# Shaping a minibinder for a 2Fe-2S domain

Target, a 2Fe-2S iron-sulfur cluster binding domain-containing protein from Chitinophagaceae: MYTIIVSFTDKKSPLQLKRIAAGQTLLEVLLNDDVNIRHDCGGVCHCTTCHIYIEKGGNFLEEPSKRETDFLKKVAQRKPESRLACQCLLLAGKGEITVRLPDGE

Starting binder, 66 residues: PNSAYREERLREYYRQEILRLLAYFRRRGDYDQYRKFFQYWVRYRNDAERLRIVIIIIRAQIRADQ

The predicted pose of the binder on its target:
Amino acid sequence: MYTIIVSFTDKKSPLQLKRIAAGQTLLEVLLNDDVNIRHDCGGVCHCTTCHIYIEKGGNFLEEPSKRETDFLKKVAQRKPESRLACQCLLLAGKGEITVRLPDGE
Amino acid sequence: PNSAYREERLREYYRQEILRLLAYFRRRGDYDQYRKFFQYWVRYRNDAERLRIVIIIIRAQIRADQ
Repeated sequence: MYTIIVSFTDKKSPLQLKRIAAGQTLLEVLLNDDVNIRHDCGGVCHCTTCHIYIEKGGNFLEEPSKRETDFLKKVAQRKPESRLACQCLLLAGKGEITVRLPDGE
Repeated sequence: PNSAYREERLREYYRQEILRLLAYFRRRGDYDQYRKFFQYWVRYRNDAERLRIVIIIIRAQIRADQ
């Protein structure tokens, strides 16, 4: 079971999502808790709108594929910690992951 | 008040069940089916009856894939 700490670029208070099961993507987890995140392609790595930053715990996530890496090159605010939430599959295990949502302002 | 509580628990159960079923399509790389059912899941998040119908449809699709 994972704990996901969600922070926001816009200074909103961070959220803690507890007892999160492996085998889900971070996009699924965030939307299931009503966290507002864009997903224009429907979660299939065909857009960049589900972009997030993985600040801690990236080792608990499936590594980026070549497809995700290529799409991330299109993100203007890309950082080394950038991922597409739809591709962040929670691997078997437990731990704490910290993610930050870029704000669409 | 008790019915409102049961309704929310039911919605939460159905939402989680659909997410579990979506993993089937993701593992197979069936992006068209994943996207379709993912979008229904988002759209009907607060509608327990439609969520239940989506579960029935997904399970039927998975059986047809067998």

The target site combines helical residues L27, E28, L31 and N32 with loop residues G23 to T25, D34, H39, C41 to V44 and L89. All structures and binding effects here are computed, and nothing has been measured. Substitutions are always in the binder, and each step is compared with the best design so far.

## Step 1

Problem: What does L19Q do in the first helix?

Solution: Predicted binding is sharply reduced. L19 rests against target E28 and N32. Glutamine hydrogen-bonds to target Q24 and E28 but leaves N32, and binder R45 loses its bond to that residue's backbone. Nonpolar packing seems worth more here than added hydrogen bonds.

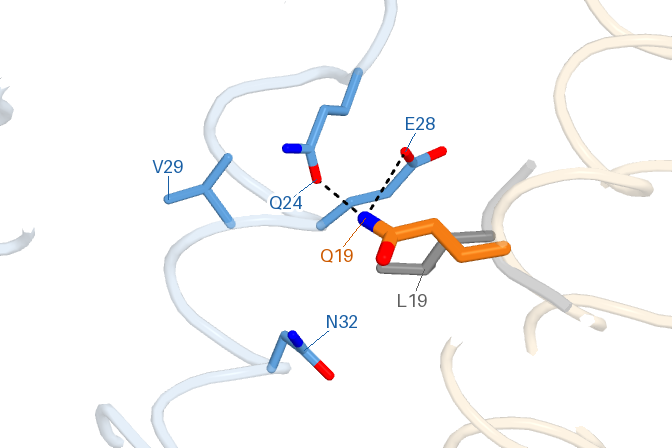
L19Q near target Q24, E28, V29 and N32, with the old side chain gray, the new one orange and target residues blue. In every panel, a dashed line is a polar contact in that particular model; only those that persist from model to model count as bonds in the text.

## Step 2

Problem: How does R35M fare in the second helix?

Solution: It ranks far lower. R35 lies against target C41 and V44 and hydrogen-bonds to the C41 backbone. Methionine cannot donate that bond, which may explain why no reliable complex emerges.

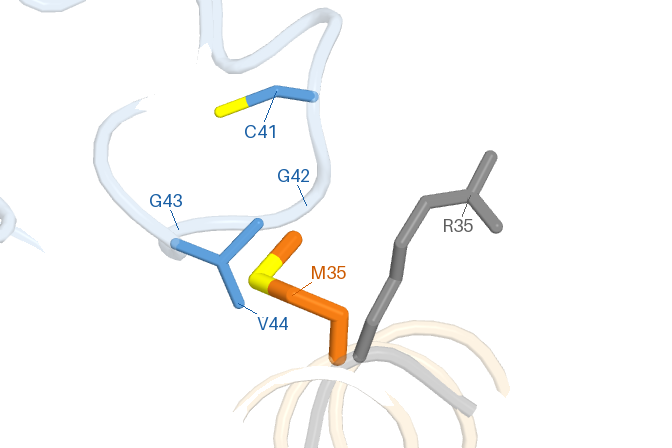
R35M, overlaid on the earlier pose, beside target C41 to V44.

## Step 3

Problem: What follows from V42S?

Solution: Predicted binding is greatly reduced, and the binder's placement becomes uncertain. V42 only grazes target L31 and H39, so its contacts hardly explain the loss.

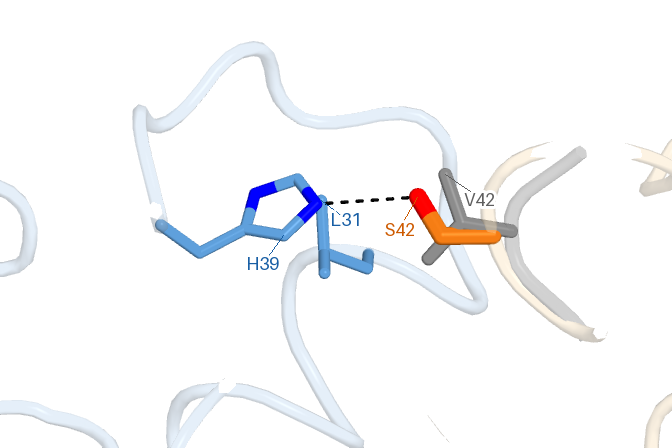
V42S beside target L31 and H39.

## Step 4

Problem: Does R26Y/R45T help or hurt?

Solution: The pair ranks much lower, without a dependable pose. R26 forms a salt bridge with target E28 and bonds to the G23 backbone. R45 pairs with target D34 and bonds to the L31 and N32 backbones. Losing positive charge opposite these acids is a plausible cause, though neither substitution is isolated.

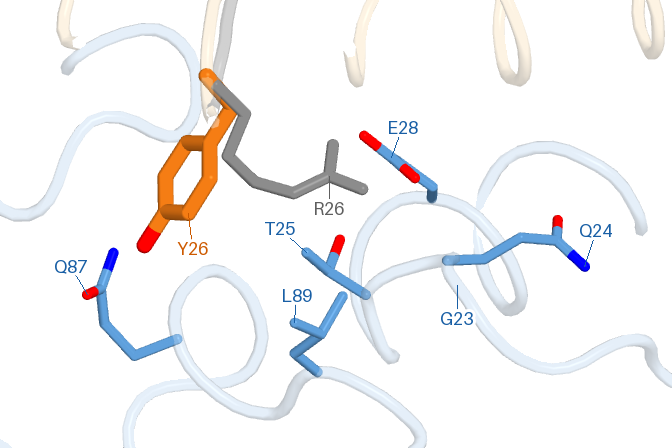
R26Y, overlaid on the earlier pose, near target G23, T25 and E28.

## Step 5

Problem: What is the effect of W41S?

Solution: Predicted binding is steeply reduced. The broad tryptophan ring covers target E28, L31 and N32. Serine is probably too small to replace that surface, and the model finds no convincing placement.

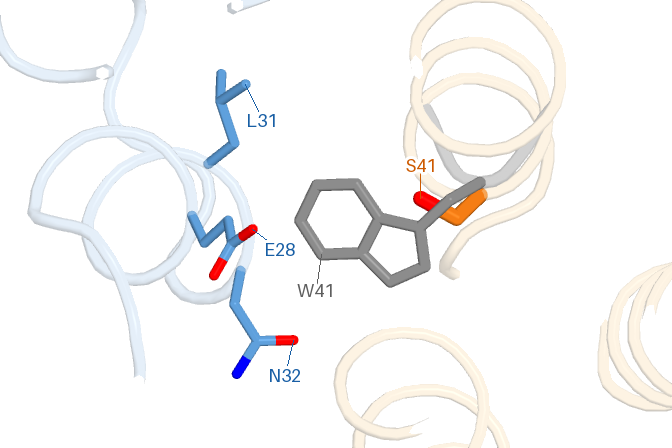
W41S beside target E28, L31 and N32.

## Step 6

Problem: Where does R26Q/Y31W rank?

Solution: Far lower, with the docking unresolved. Glutamine cannot keep R26's salt bridge to target E28, while tryptophan enlarges the ring that sits on target V44. This step alone cannot separate their effects.

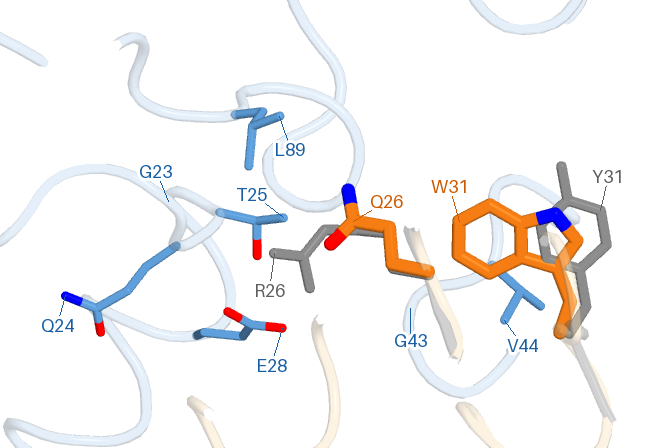
R26Q/Y31W, overlaid on the earlier pose, near target G23, E28 and V44.

## Step 7

Problem: What happens with F38Y?

Solution: Predicted binding is heavily reduced, and no trustworthy pose remains. F38 nestles among target L27, L31, H39 and G42. Tyrosine's extra hydroxyl may crowd this pocket or be buried without a partner.

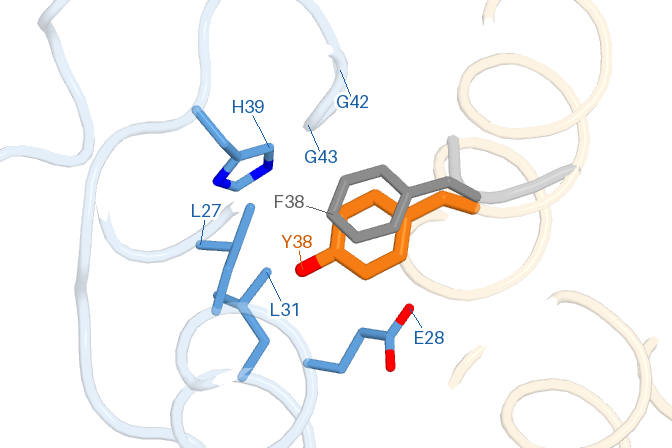
F38Y, overlaid on the earlier pose, among target L27, L31, H39 and G42.

## Step 8

Problem: How does Y31W/R45K compare?

Solution: It ranks higher, and both substitutions carry forward. W31 still rests on target V44. K45 keeps the salt bridge to target D34 and the bonds to the L31 and N32 backbones, though it no longer lies against N32. Binder E12 gains a hydrogen bond to target N32.

Neither substitution can claim the credit alone. Still, W31 is tolerated here, which suggests R26Q caused the loss in step 6.

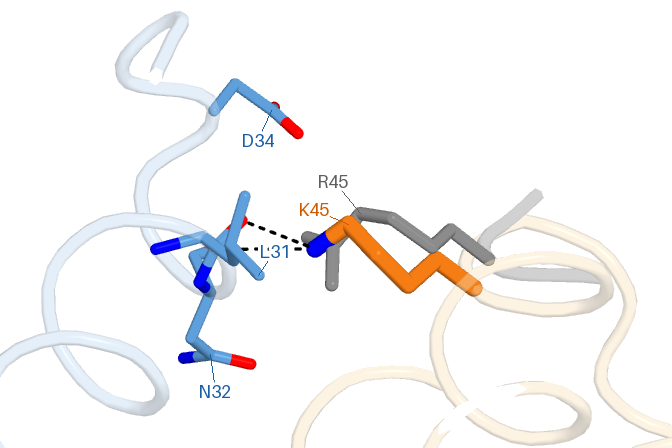
R45K beside target L31, N32 and D34.

## Step 9

Problem: What does F38L change?

Solution: Predicted binding is strongly reduced. Leucine only brushes the pocket that phenylalanine fills, including target L27, L31 and G42. Binder E12 also loses target N32, and binder W41 loses target E28. Being hydrophobic is apparently not enough.

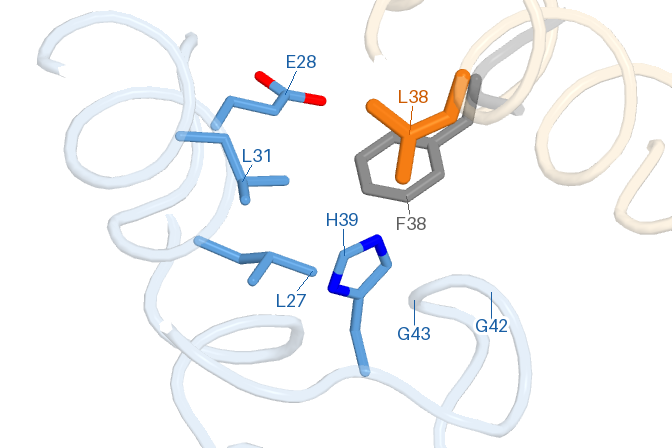
F38L among target L27, L31, H39 and G42.

## Step 10

Problem: What about I57L in the third helix?

Solution: Predicted binding is essentially unchanged, and I57 stays. Neither side chain makes lasting contact with the target, consistent with a neutral swap.

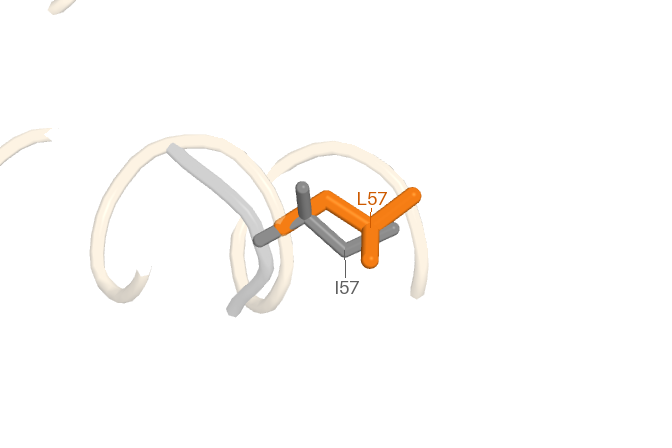
I57L, with no target residue close enough to draw.

## Step 11

Problem: How does R15M/W41L perform?

Solution: It ranks much lower and cannot be docked with confidence. Methionine lacks the donor groups R15 uses to bond to target N32, and leucine offers less surface than W41 for target E28, L31 and N32. Either loss could matter.

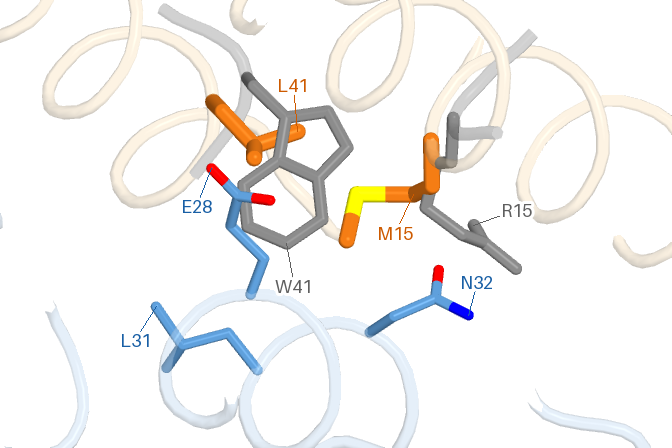
R15M/W41L near target E28, L31 and N32.

## Step 12

Problem: What comes of R35A/W41F?

Solution: Predicted binding is markedly reduced. R35 now lies against target G42, whereas alanine scarcely reaches that loop. F41 retains target N32 but gives up E28 and L31. Binder F38 picks up target E28, apparently too little compensation for the two smaller side chains.

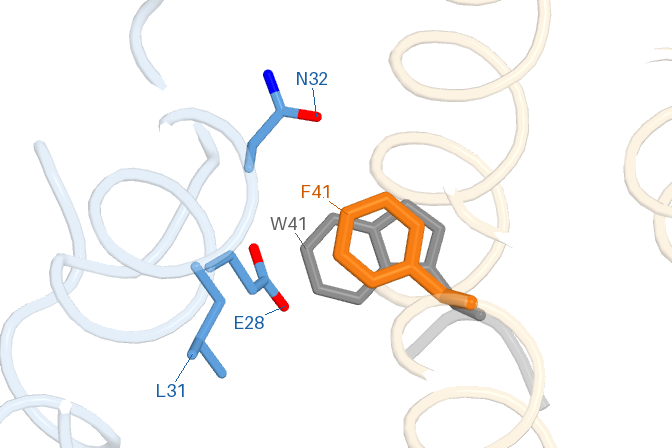
W41F beside target E28, L31 and N32.

## Step 13

Problem: Where does Y34R/W41Y land?

Solution: It ranks far lower, with no credible pose. Y34 hydrogen-bonds to target E28 and leans on V44, a combination arginine may not reproduce. Tyrosine also shrinks the ring at binder position 41, so the cause remains ambiguous.

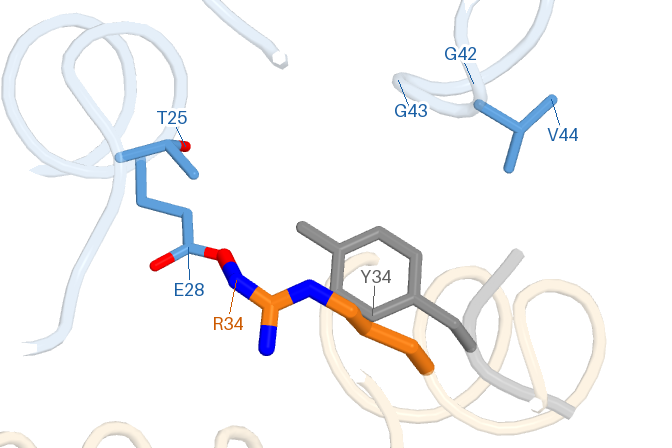
Y34R near target T25, E28 and G42 to V44.

## Step 14

Problem: What does R15K/R35L bring?

Solution: Predicted binding is greatly reduced. Lysine keeps R15's charge but trades its hydrogen bond to target N32 for a faint contact, while L35 still meets target G42. Binder E12 and K45 also lose their bonds to target N32. A weakened network there may contribute, although R35L could share the blame.

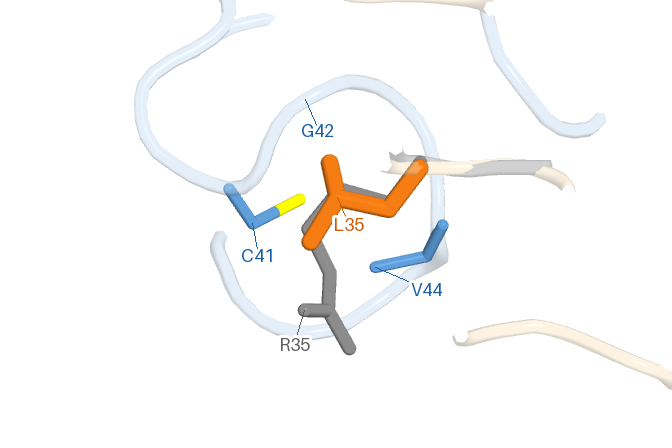
R35L beside target C41, G42 and V44.

## Step 15

Problem: What is the result of E12P in the first helix?

Solution: Predicted binding is improved, and P12 carries forward. Proline gives up E12's hydrogen bond to target N32 and makes no persistent contact itself. Binder R15, however, gains a bond to the target N32 backbone and a salt bridge to D34, and binder Q16 bonds to target Q24.

These gains seem to outweigh binder W41 losing target E28 and binder K45 losing the target N32 backbone. Proline may reshape the helix, or removing glutamate may free R15.

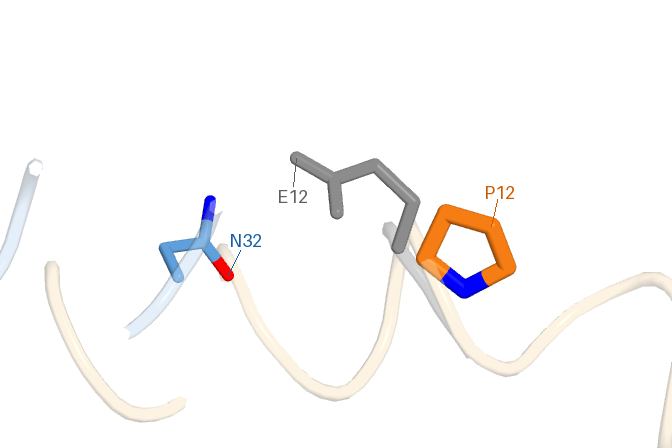
E12P near target N32.

## Step 16

Problem: How does F38I do?

Solution: It ranks much lower. Isoleucine keeps target L31 and G42 but loses L27 and H39. Binder Y34 gains target G43, while binder Q16, L19 and R26 lose contacts with target Q24, E28 and L89, respectively. Together with F38Y and F38L, this suggests a pocket that fits a flat, unsubstituted ring.

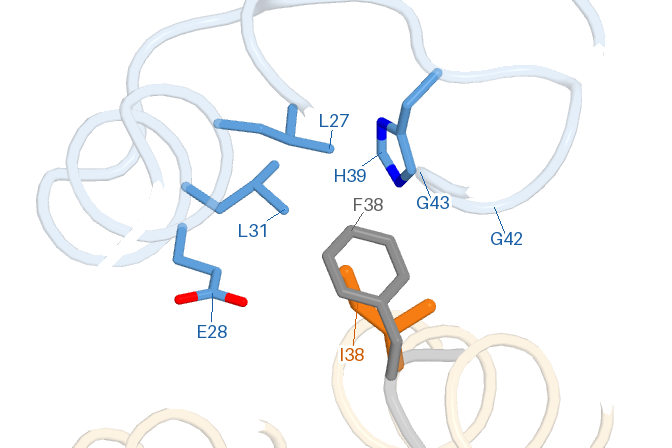
F38I among target L27, L31, H39 and G42.

## Step 17

Problem: What happens with A23E?

Solution: Predicted binding is sharply reduced. Alanine and glutamate alike only skim target G23, so the contacts leave this unexplained.

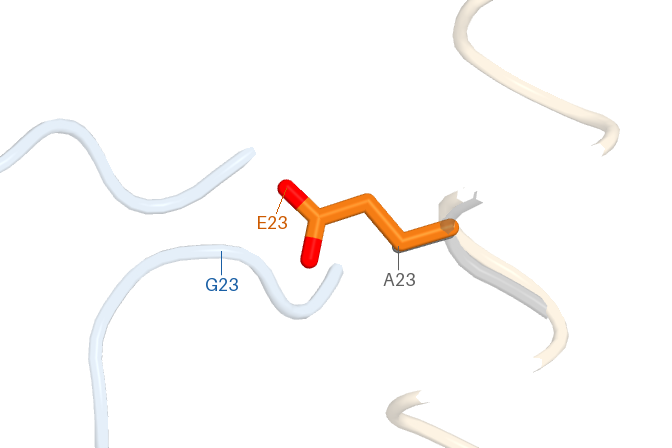
A23E beside target G23.

## What this target wants

The best design, E12P/Y31W/R45K, ranks far higher than the start and has a confidently predicted interface: PNSAYREERLRPYYRQEILRLLAYFRRRGDWDQYRKFFQYWVRYKNDAERLRIVIIIIRAQIRADQ

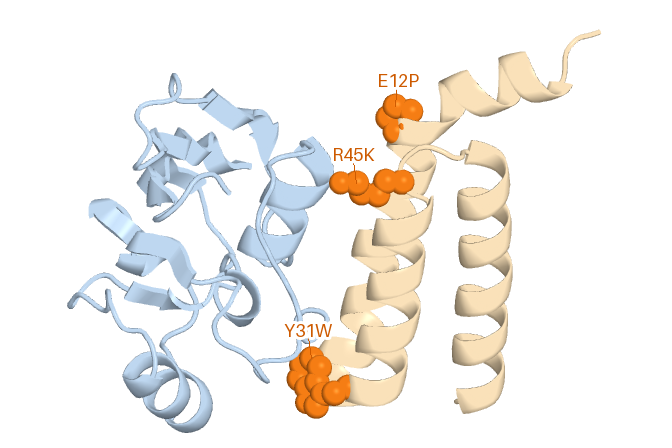
The final complex, with the target pale blue, the binder pale orange and side chains that differ from the start as orange spheres.

The predictions favor an aromatic core on the binder's second helix: F38 among target L27, L31, H39 and G42, W41 over target L31 and N32, and W31 and Y34 against target V44, with Y34 also bonding to target E28. On the first helix, they favor nonpolar L19 against target E28 and N32, and proline over glutamate at position 12.

Around this core, the favored design uses positive charges and hydrogen-bond donors. Binder R26 pairs with target E28, binder R15 and K45 with target D34, binder R35 bonds to the target C41 backbone, and binder Q16 to target Q24 and N32. The evidence for R15, R26, W31, Y34 and K45 comes from paired substitutions, and Q16 is untested.

The predictions disfavor replacing binder F38, shrinking W41, making L19 polar or removing the interface's positive charges. They also disfavor V42S and A23E, so a light contact does not make a position safe to change.